# Substitutions in a minibinder against an ArnR1-like winged helix-turn-helix protein

The target is an ArnR1-like winged helix-turn-helix domain-containing protein.

Target sequence: MKRSRLEIEMLILELIRDHYTPSYAMERYRGTLGTHIAQRANLSWKQLQKFIERFKMLGLIEETREVSSRARRSYVITEKGKLALDTYKYLKFLLGHTGDQ

Starting binder sequence: MSDDDDEVTVVLIEKLGEGKLNVRFTRVPKSELPEDGMSADDLIDLLMDFYIGPDKERFKAVLNAIADAMEEDDPERGAEARAYVRSQ

Predicted complex (target, then binder):
Amino acid sequence: MKRSRLEIEMLILELIRDHYTPSYAMERYRGTLGTHIAQRANLSWKQLQKFIERFKMLGLIEETREVSSRARRSYVITEKGKLALDTYKYLKFLLGHTGDQ
Amino acid sequence: MSDDDDEVTVVLIEKLGEGKLNVRFTRVPKSELPEDGMSADDLIDLLMDFYIGPDKERFKAVLNAIADAMEEDDPERGAEARAYVRSQ
């Protein structure tokens, strides 16, 4: 089944909130790695970048980077992002059971 | 409900003026969705746009209207929704 845009957006926010990062990278990065978000959300890099740019513009996430030119992009959720995710989950509960399957 | 005849909740929203909305809920098979109706998923999408964007007052107004409509059919759910709006 095709996932709605909102479902994909909330999955991305959830992965970032939960700081989903492989254990080998946990101490090197202060946020959730973009490549791992794309993998877990089953998105191309281009698709992910569109969501990320929107989330940054709306203040839902912030990008973290090392100073080195080879640093991988990583992201952290903001307070506004956490509240948005909580609100989404509440609305899903309130308005019906249209979640996964 | 099977995938062949999945039902969705349809939300019908009418503007009443002064920021108030009339919201009604019904369940229909997906094949019978009215063109001018709004599914629960569409309503959630709209509400999230208001919540994330600059229009949080519209978010509260719509959610209060939903709570009012719910109270007519399901007083417990209506009360929960109203309490949630107050906590925002």

All structures and outcomes described here are computed, not measured by experiment.

## E80S

Glu80, in binder helix 3, only grazes target Tyr90. Its replacement by serine is predicted to be beneficial, and this design becomes the incumbent. Ser80 hydrogen-bonds to Tyr90 through both backbone and side chain, and binder Arg77 gains packing against target Leu94. The shorter side chain probably lets the tyrosine approach the helix.

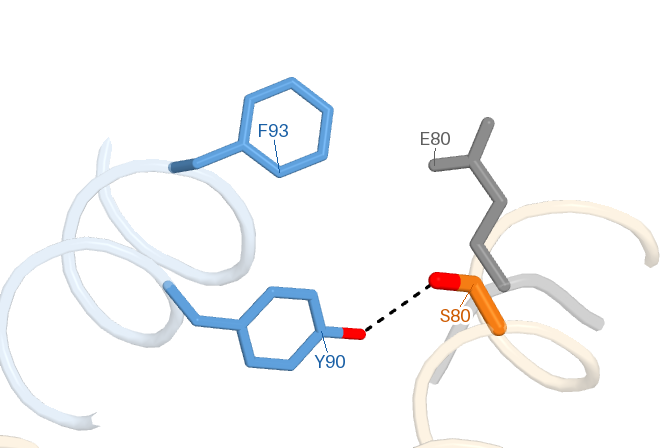
E80S beside target Tyr90 and Phe93, with the old side chain gray, the new one orange and target residues blue. Each close-up shows one of several predicted models, with close polar atoms joined by dashes; the text follows the consensus of the predictions, so the two can differ.

## D45V

Asp45, in binder helix 1, lightly contacts target Leu6. Valine here is predicted to be neutral, so the incumbent stands. Val45 does rest against Leu6, but this added nonpolar contact seems to offer little.

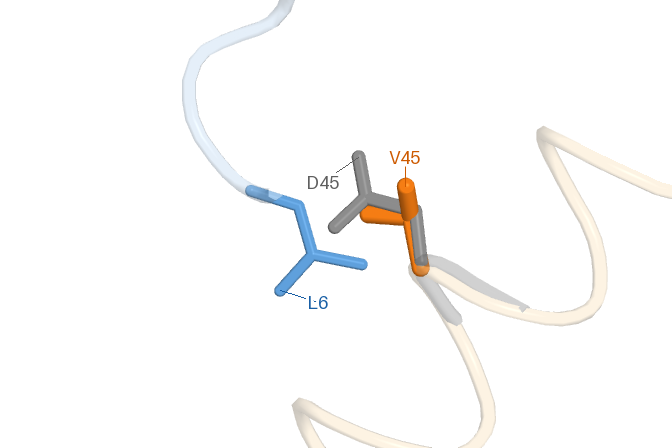
D45V beside target Leu6.

## T9H/Y51N

Thr9, in binder strand 1, has no stable target contact, whereas Tyr51 in helix 1 lies against target Leu83, Ala84 and Thr87. The pair is computed to be strongly unfavorable and is discarded. No reliable binding mode emerges. Asparagine probably cannot cover the surface that the aromatic ring does, although His9 could also disturb the fold.

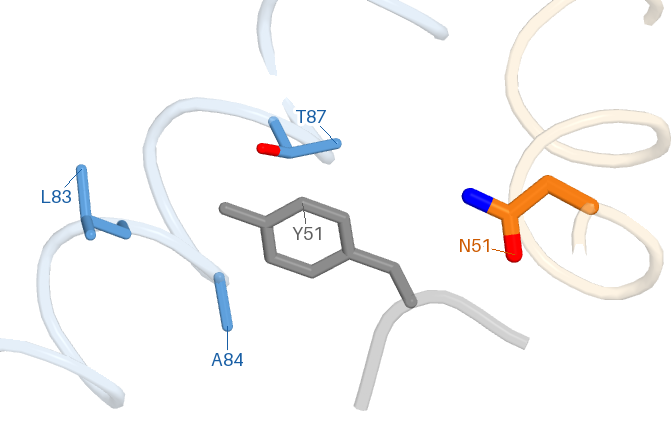
Y51N superposed on the earlier pose, with target Leu83, Ala84 and Thr87.

## F59D

Phe59, in binder helix 2, packs against target Thr87. The aspartate design scores far below the incumbent and is rejected. It cannot be placed confidently on the target. This single substitution suggests that a small, charged side chain cannot replace the ring, which may support both the interface and the binder's core.

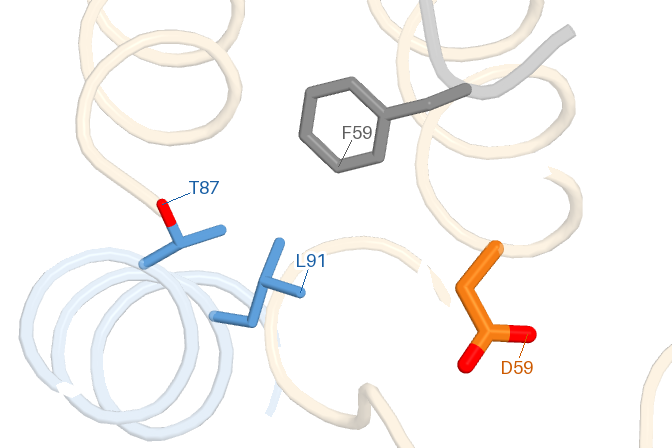
F59D superposed on the earlier pose, with target Thr87 and Leu91.

## L63V/M70D

In binder helix 2, Leu63 brushes target Leu91 and Leu94, and Met70 rests on Leu94. The design greatly underperforms in silico, and neither substitution is kept. Its binding geometry is uncertain. A carboxylate beside leucine is plausibly costly, and valine favors helices less than leucine does, but the two effects are not separated.

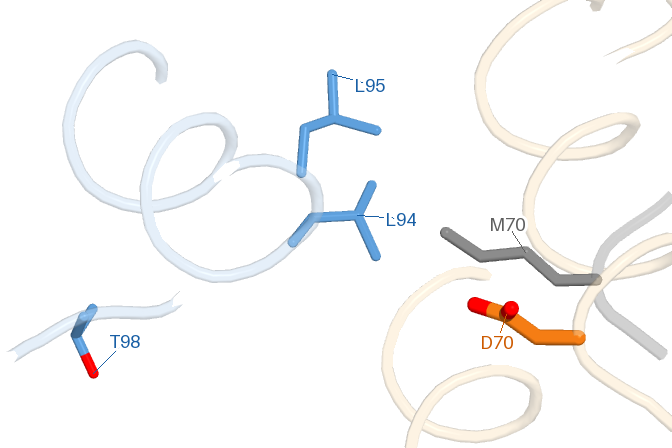
M70D near target Leu94, Leu95 and Thr98.

## D41L/L63I

Asp41, in binder helix 1, forms a salt bridge with target Lys92, while binder Leu63 just reaches target Leu91 and Leu94. Together the substitutions are predicted to be highly deleterious and are dropped. No dependable complex is obtained. Leucine cannot form the ion pair and β-branched isoleucine may disturb helix packing, but whether either explains the result is unclear.

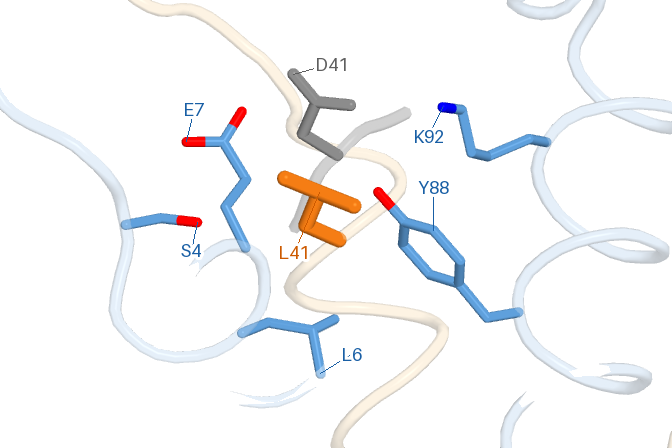
D41L with nearby target residues, including Leu6, Tyr88 and Lys92.

## A81G/Y84E

In binder helix 3, Ala81 makes a backbone hydrogen bond to target Tyr90 and contacts target Leu94. Binder Tyr84 hydrogen-bonds to target Thr87 and lies against Thr87 and Tyr90. The design scores far below the incumbent, which is retained. Its position on the target is unresolved. Glutamate removes an aromatic surface and glycine may loosen the helix, so either could be responsible.

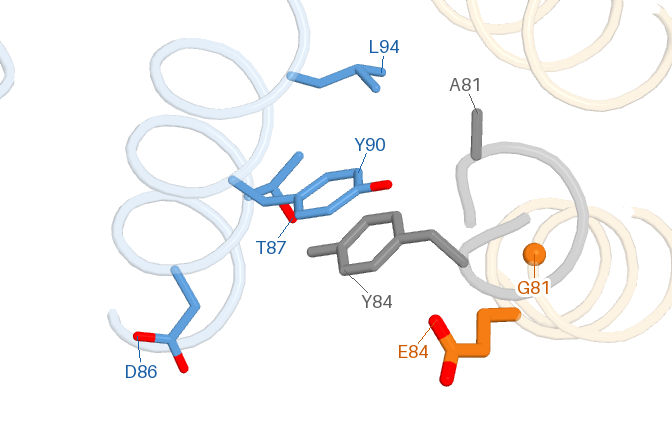
A81G/Y84E superposed on the earlier pose, with target Asp86, Thr87, Tyr90 and Leu94.

## V8Q/R77K

Val8, in binder strand 1, makes no persistent target contact, and Arg77 in helix 3 leans on target Leu94. This design outperforms the incumbent in silico, and both substitutions are carried forward. Lys77 packs against target Phe93 and Leu94, and hydrogen-bonds to the Phe93 backbone and to target His97. Gln8 gains no contact, so the slender, flexible lysine is the likelier contributor, though it is not tested alone.

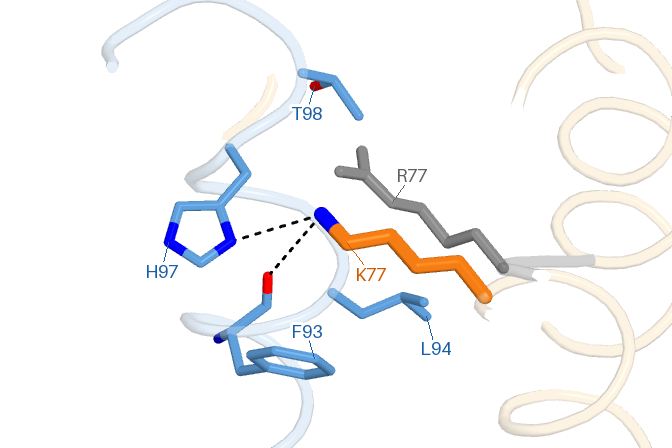
R77K among target Phe93, Leu94, His97 and Thr98.

## A40L/D45E

In binder helix 1, Ala40 skims target Leu95, and Asp45 now sits against target Leu6. The combination is computed to be favorable and becomes the incumbent. Leu40 and Glu45 touch those same partners only lightly, and the salt bridge from binder Asp41 to target Lys92 is lost, so that bridge appears dispensable. The contacts do not explain the gain; glutamate's greater helix propensity relative to aspartate is one possibility.

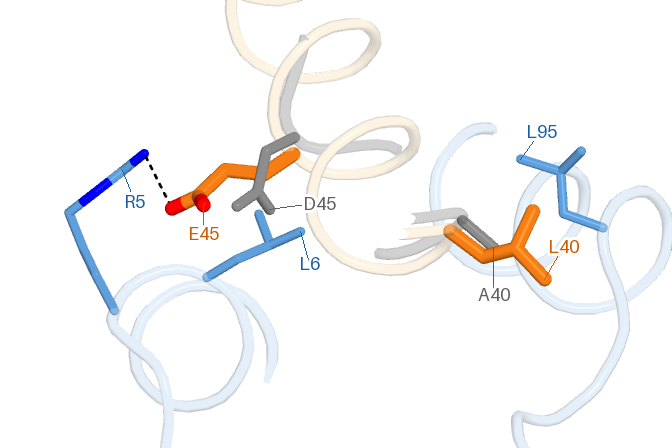
A40L/D45E with target Arg5, Leu6 and Leu95.

## D41H/M48V

Binder Asp41 now has only marginal contact with target Lys92. Met48, in the same helix, nestles among target Leu6, Ala84, Thr87, Tyr88 and Leu91. The pair is predicted to be severely deleterious and is not adopted. No trustworthy pose is found. Valine is probably too short to fill methionine's pocket, although a cost from His41 cannot be excluded.

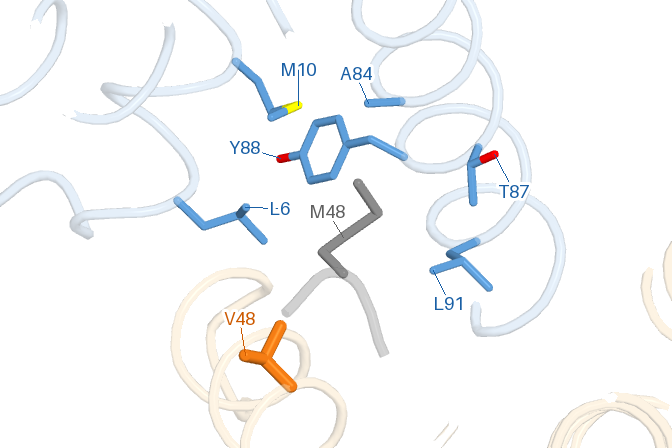
M48V superposed on the earlier pose, with target Leu6, Met10, Ala84, Thr87, Tyr88 and Leu91.

## F25T/S80V

Phe25, in binder strand 2, contacts target Leu95, and binder Ser80 hydrogen-bonds to target Tyr90. The design underperforms by a wide margin in silico and is set aside. Thr25 has no stable contact, and Val80 merely grazes target Tyr90 and Leu94, without the hydrogen bonds. Binder Leu43 and Ile44 also lose their packing on Leu95, as does binder Lys77 on Leu94. Both substitutions may help loosen the hold on this end of the target helix.

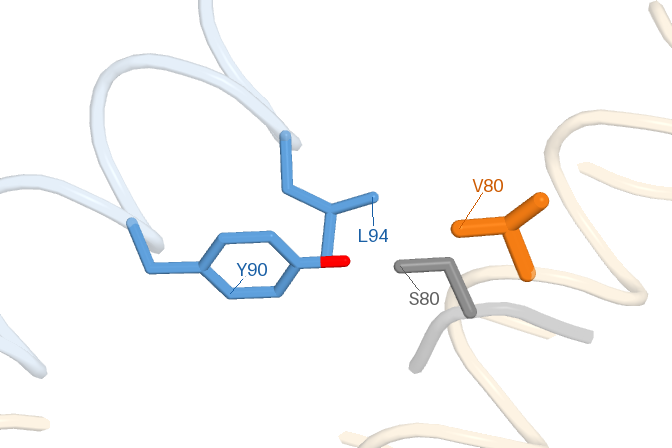
S80V beside target Tyr90 and Leu94.

## G37A/I52L

Gly37 lies in a binder loop with no lasting target contact. Ile52, in helix 1, packs against target Leu58 and Leu60 and makes a backbone hydrogen bond to target Lys80. The design scores above the incumbent and replaces it. Ala37 gains no contact, Leu52 retains only Leu60, and binder Met48 loses its contact with target Ala84. These changes do not account for the improvement, which might instead reflect a stiffer loop or a more stable helix.

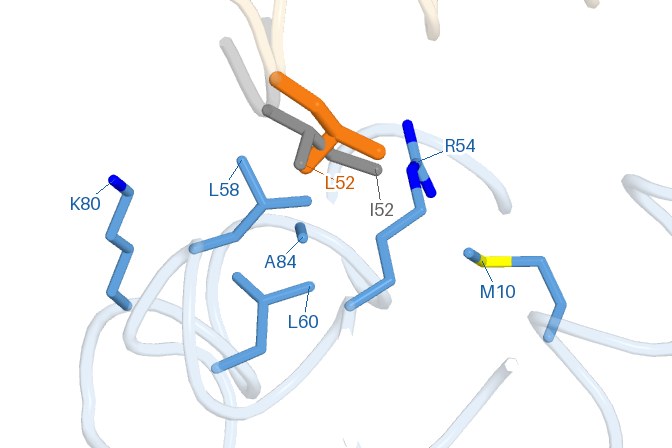
I52L with surrounding target residues, including Leu58, Leu60 and Lys80.

## S2P/G78A

Neither Ser2, near the binder's N terminus, nor Gly78 in helix 3 consistently touches the target. The substitutions are predicted to be neutral and are not retained. Pro2 and Ala78 likewise make no stable contact, which fits the lack of effect.

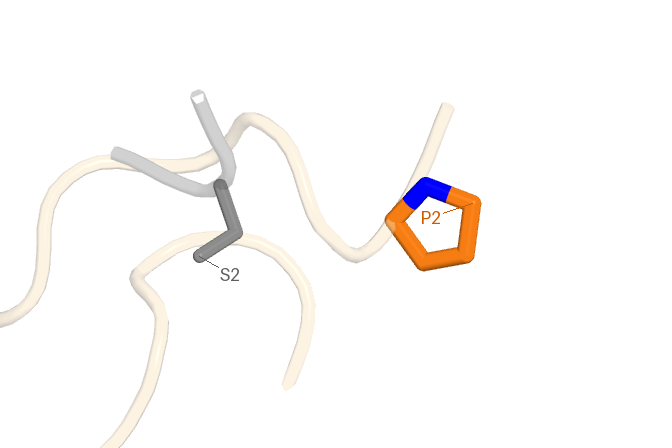
S2P with the old binder superposed on the new pose and no target residue near enough to draw.

## I44K/M70I

Ile44, in binder helix 1, sits among target Tyr88, Leu91, Lys92 and Leu95, while binder Met70 meets target Leu94. The result is computed to be strongly unfavorable, leaving the incumbent in place. The complex cannot be modelled with confidence. Lys44 would put a charge into a largely nonpolar site beside target Lys92, a likely penalty, though Ile70 may also fit poorly.

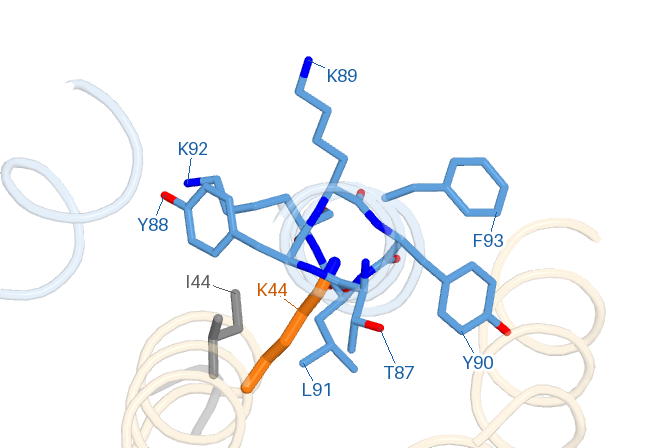
I44K superposed on the earlier pose, with target residues Thr87 through Phe93.

## L47M/L63I

Leu47, in binder helix 1, abuts target Leu91, and binder Leu63 lightly touches target Leu91 and Leu94. This design scores far below the incumbent and is discarded. Met47 keeps the Leu91 contact, but Ile63 has no stable partner, and binder Tyr84 loses its packing on target Thr87. Meanwhile, binder Met48 and Ile66 gain contacts with target Ala84 and Leu94, respectively, and binder Asp49 forms a salt bridge with target Arg54. These mixed changes do not explain so large a decline, though altered packing between the binder helices might.

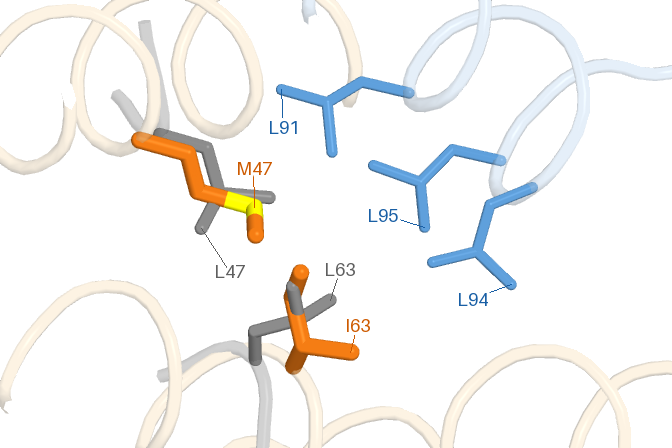
L47M/L63I with target Leu91, Leu94 and Leu95.

## E45N/Y51T

In helix 1 of the incumbent, Glu45 forms a salt bridge with target Arg5 and contacts target Leu6, while Tyr51 covers target Ala84 and Thr87. Replacing both is predicted to be highly deleterious, and the design is rejected. No reliable arrangement with the target is found. As with Y51N, loss of the ring is a plausible cause, perhaps compounded here by loss of the Glu45 charge.

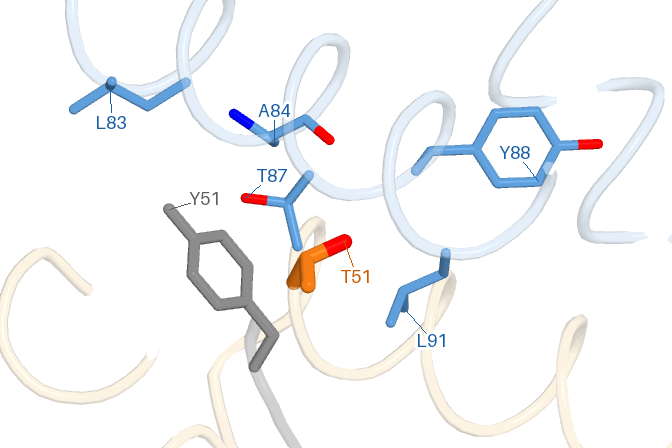
Y51T superposed on the earlier pose, with target Leu83, Ala84, Thr87, Tyr88 and Leu91.

## The combined design: V8Q/G37A/A40L/D45E/I52L/R77K/E80S

The best design overall is the incumbent established by G37A/I52L. It scores far above the starting binder, and its interface is predicted with confidence.

Final binder sequence: MSDDDDEQTVVLIEKLGEGKLNVRFTRVPKSELPEDAMSLDDLIELLMDFYLGPDKERFKAVLNAIADAMEEDDPEKGASARAYVRSQ

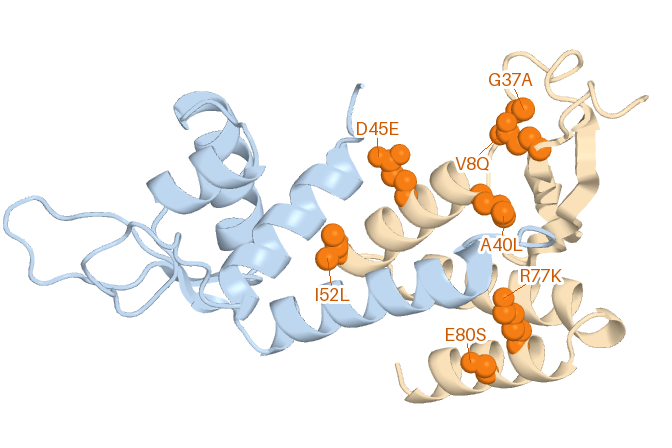
The final complex, with the target pale blue, the binder pale orange and side chains that differ from the start as orange spheres.

The predictions favor a broad nonpolar surface against the target helix from Ala84 to Leu95. Binder Ile44, Leu47 and Met48 supply aliphatic side chains around target Leu91, and the aromatic binder residues Tyr51, Phe59 and Tyr84 surround target Thr87. Binder Phe25, Leu43 and Ile66 cover target Leu95, while binder Met70 and Ala81 meet target Leu94.

At the margins, the favored binder has a small hydrogen-bonding residue at position 80 for target Tyr90, the only gain traced to a single substitution. It also carries Lys77 beside target Phe93 and Leu94, Leu52 against target Leu60, and acidic residues at 45 and 49 facing target Arg5.

The predictions disfavor aspartate at binder position 59. Paired substitutions further argue, less directly, against charge at 44, 70 or 84, smaller side chains at 25, 48 or 51, and β-branched residues at 63. An added contact is not enough on its own, and the designs that score best keep the central hydrophobic and aromatic residues while varying the periphery.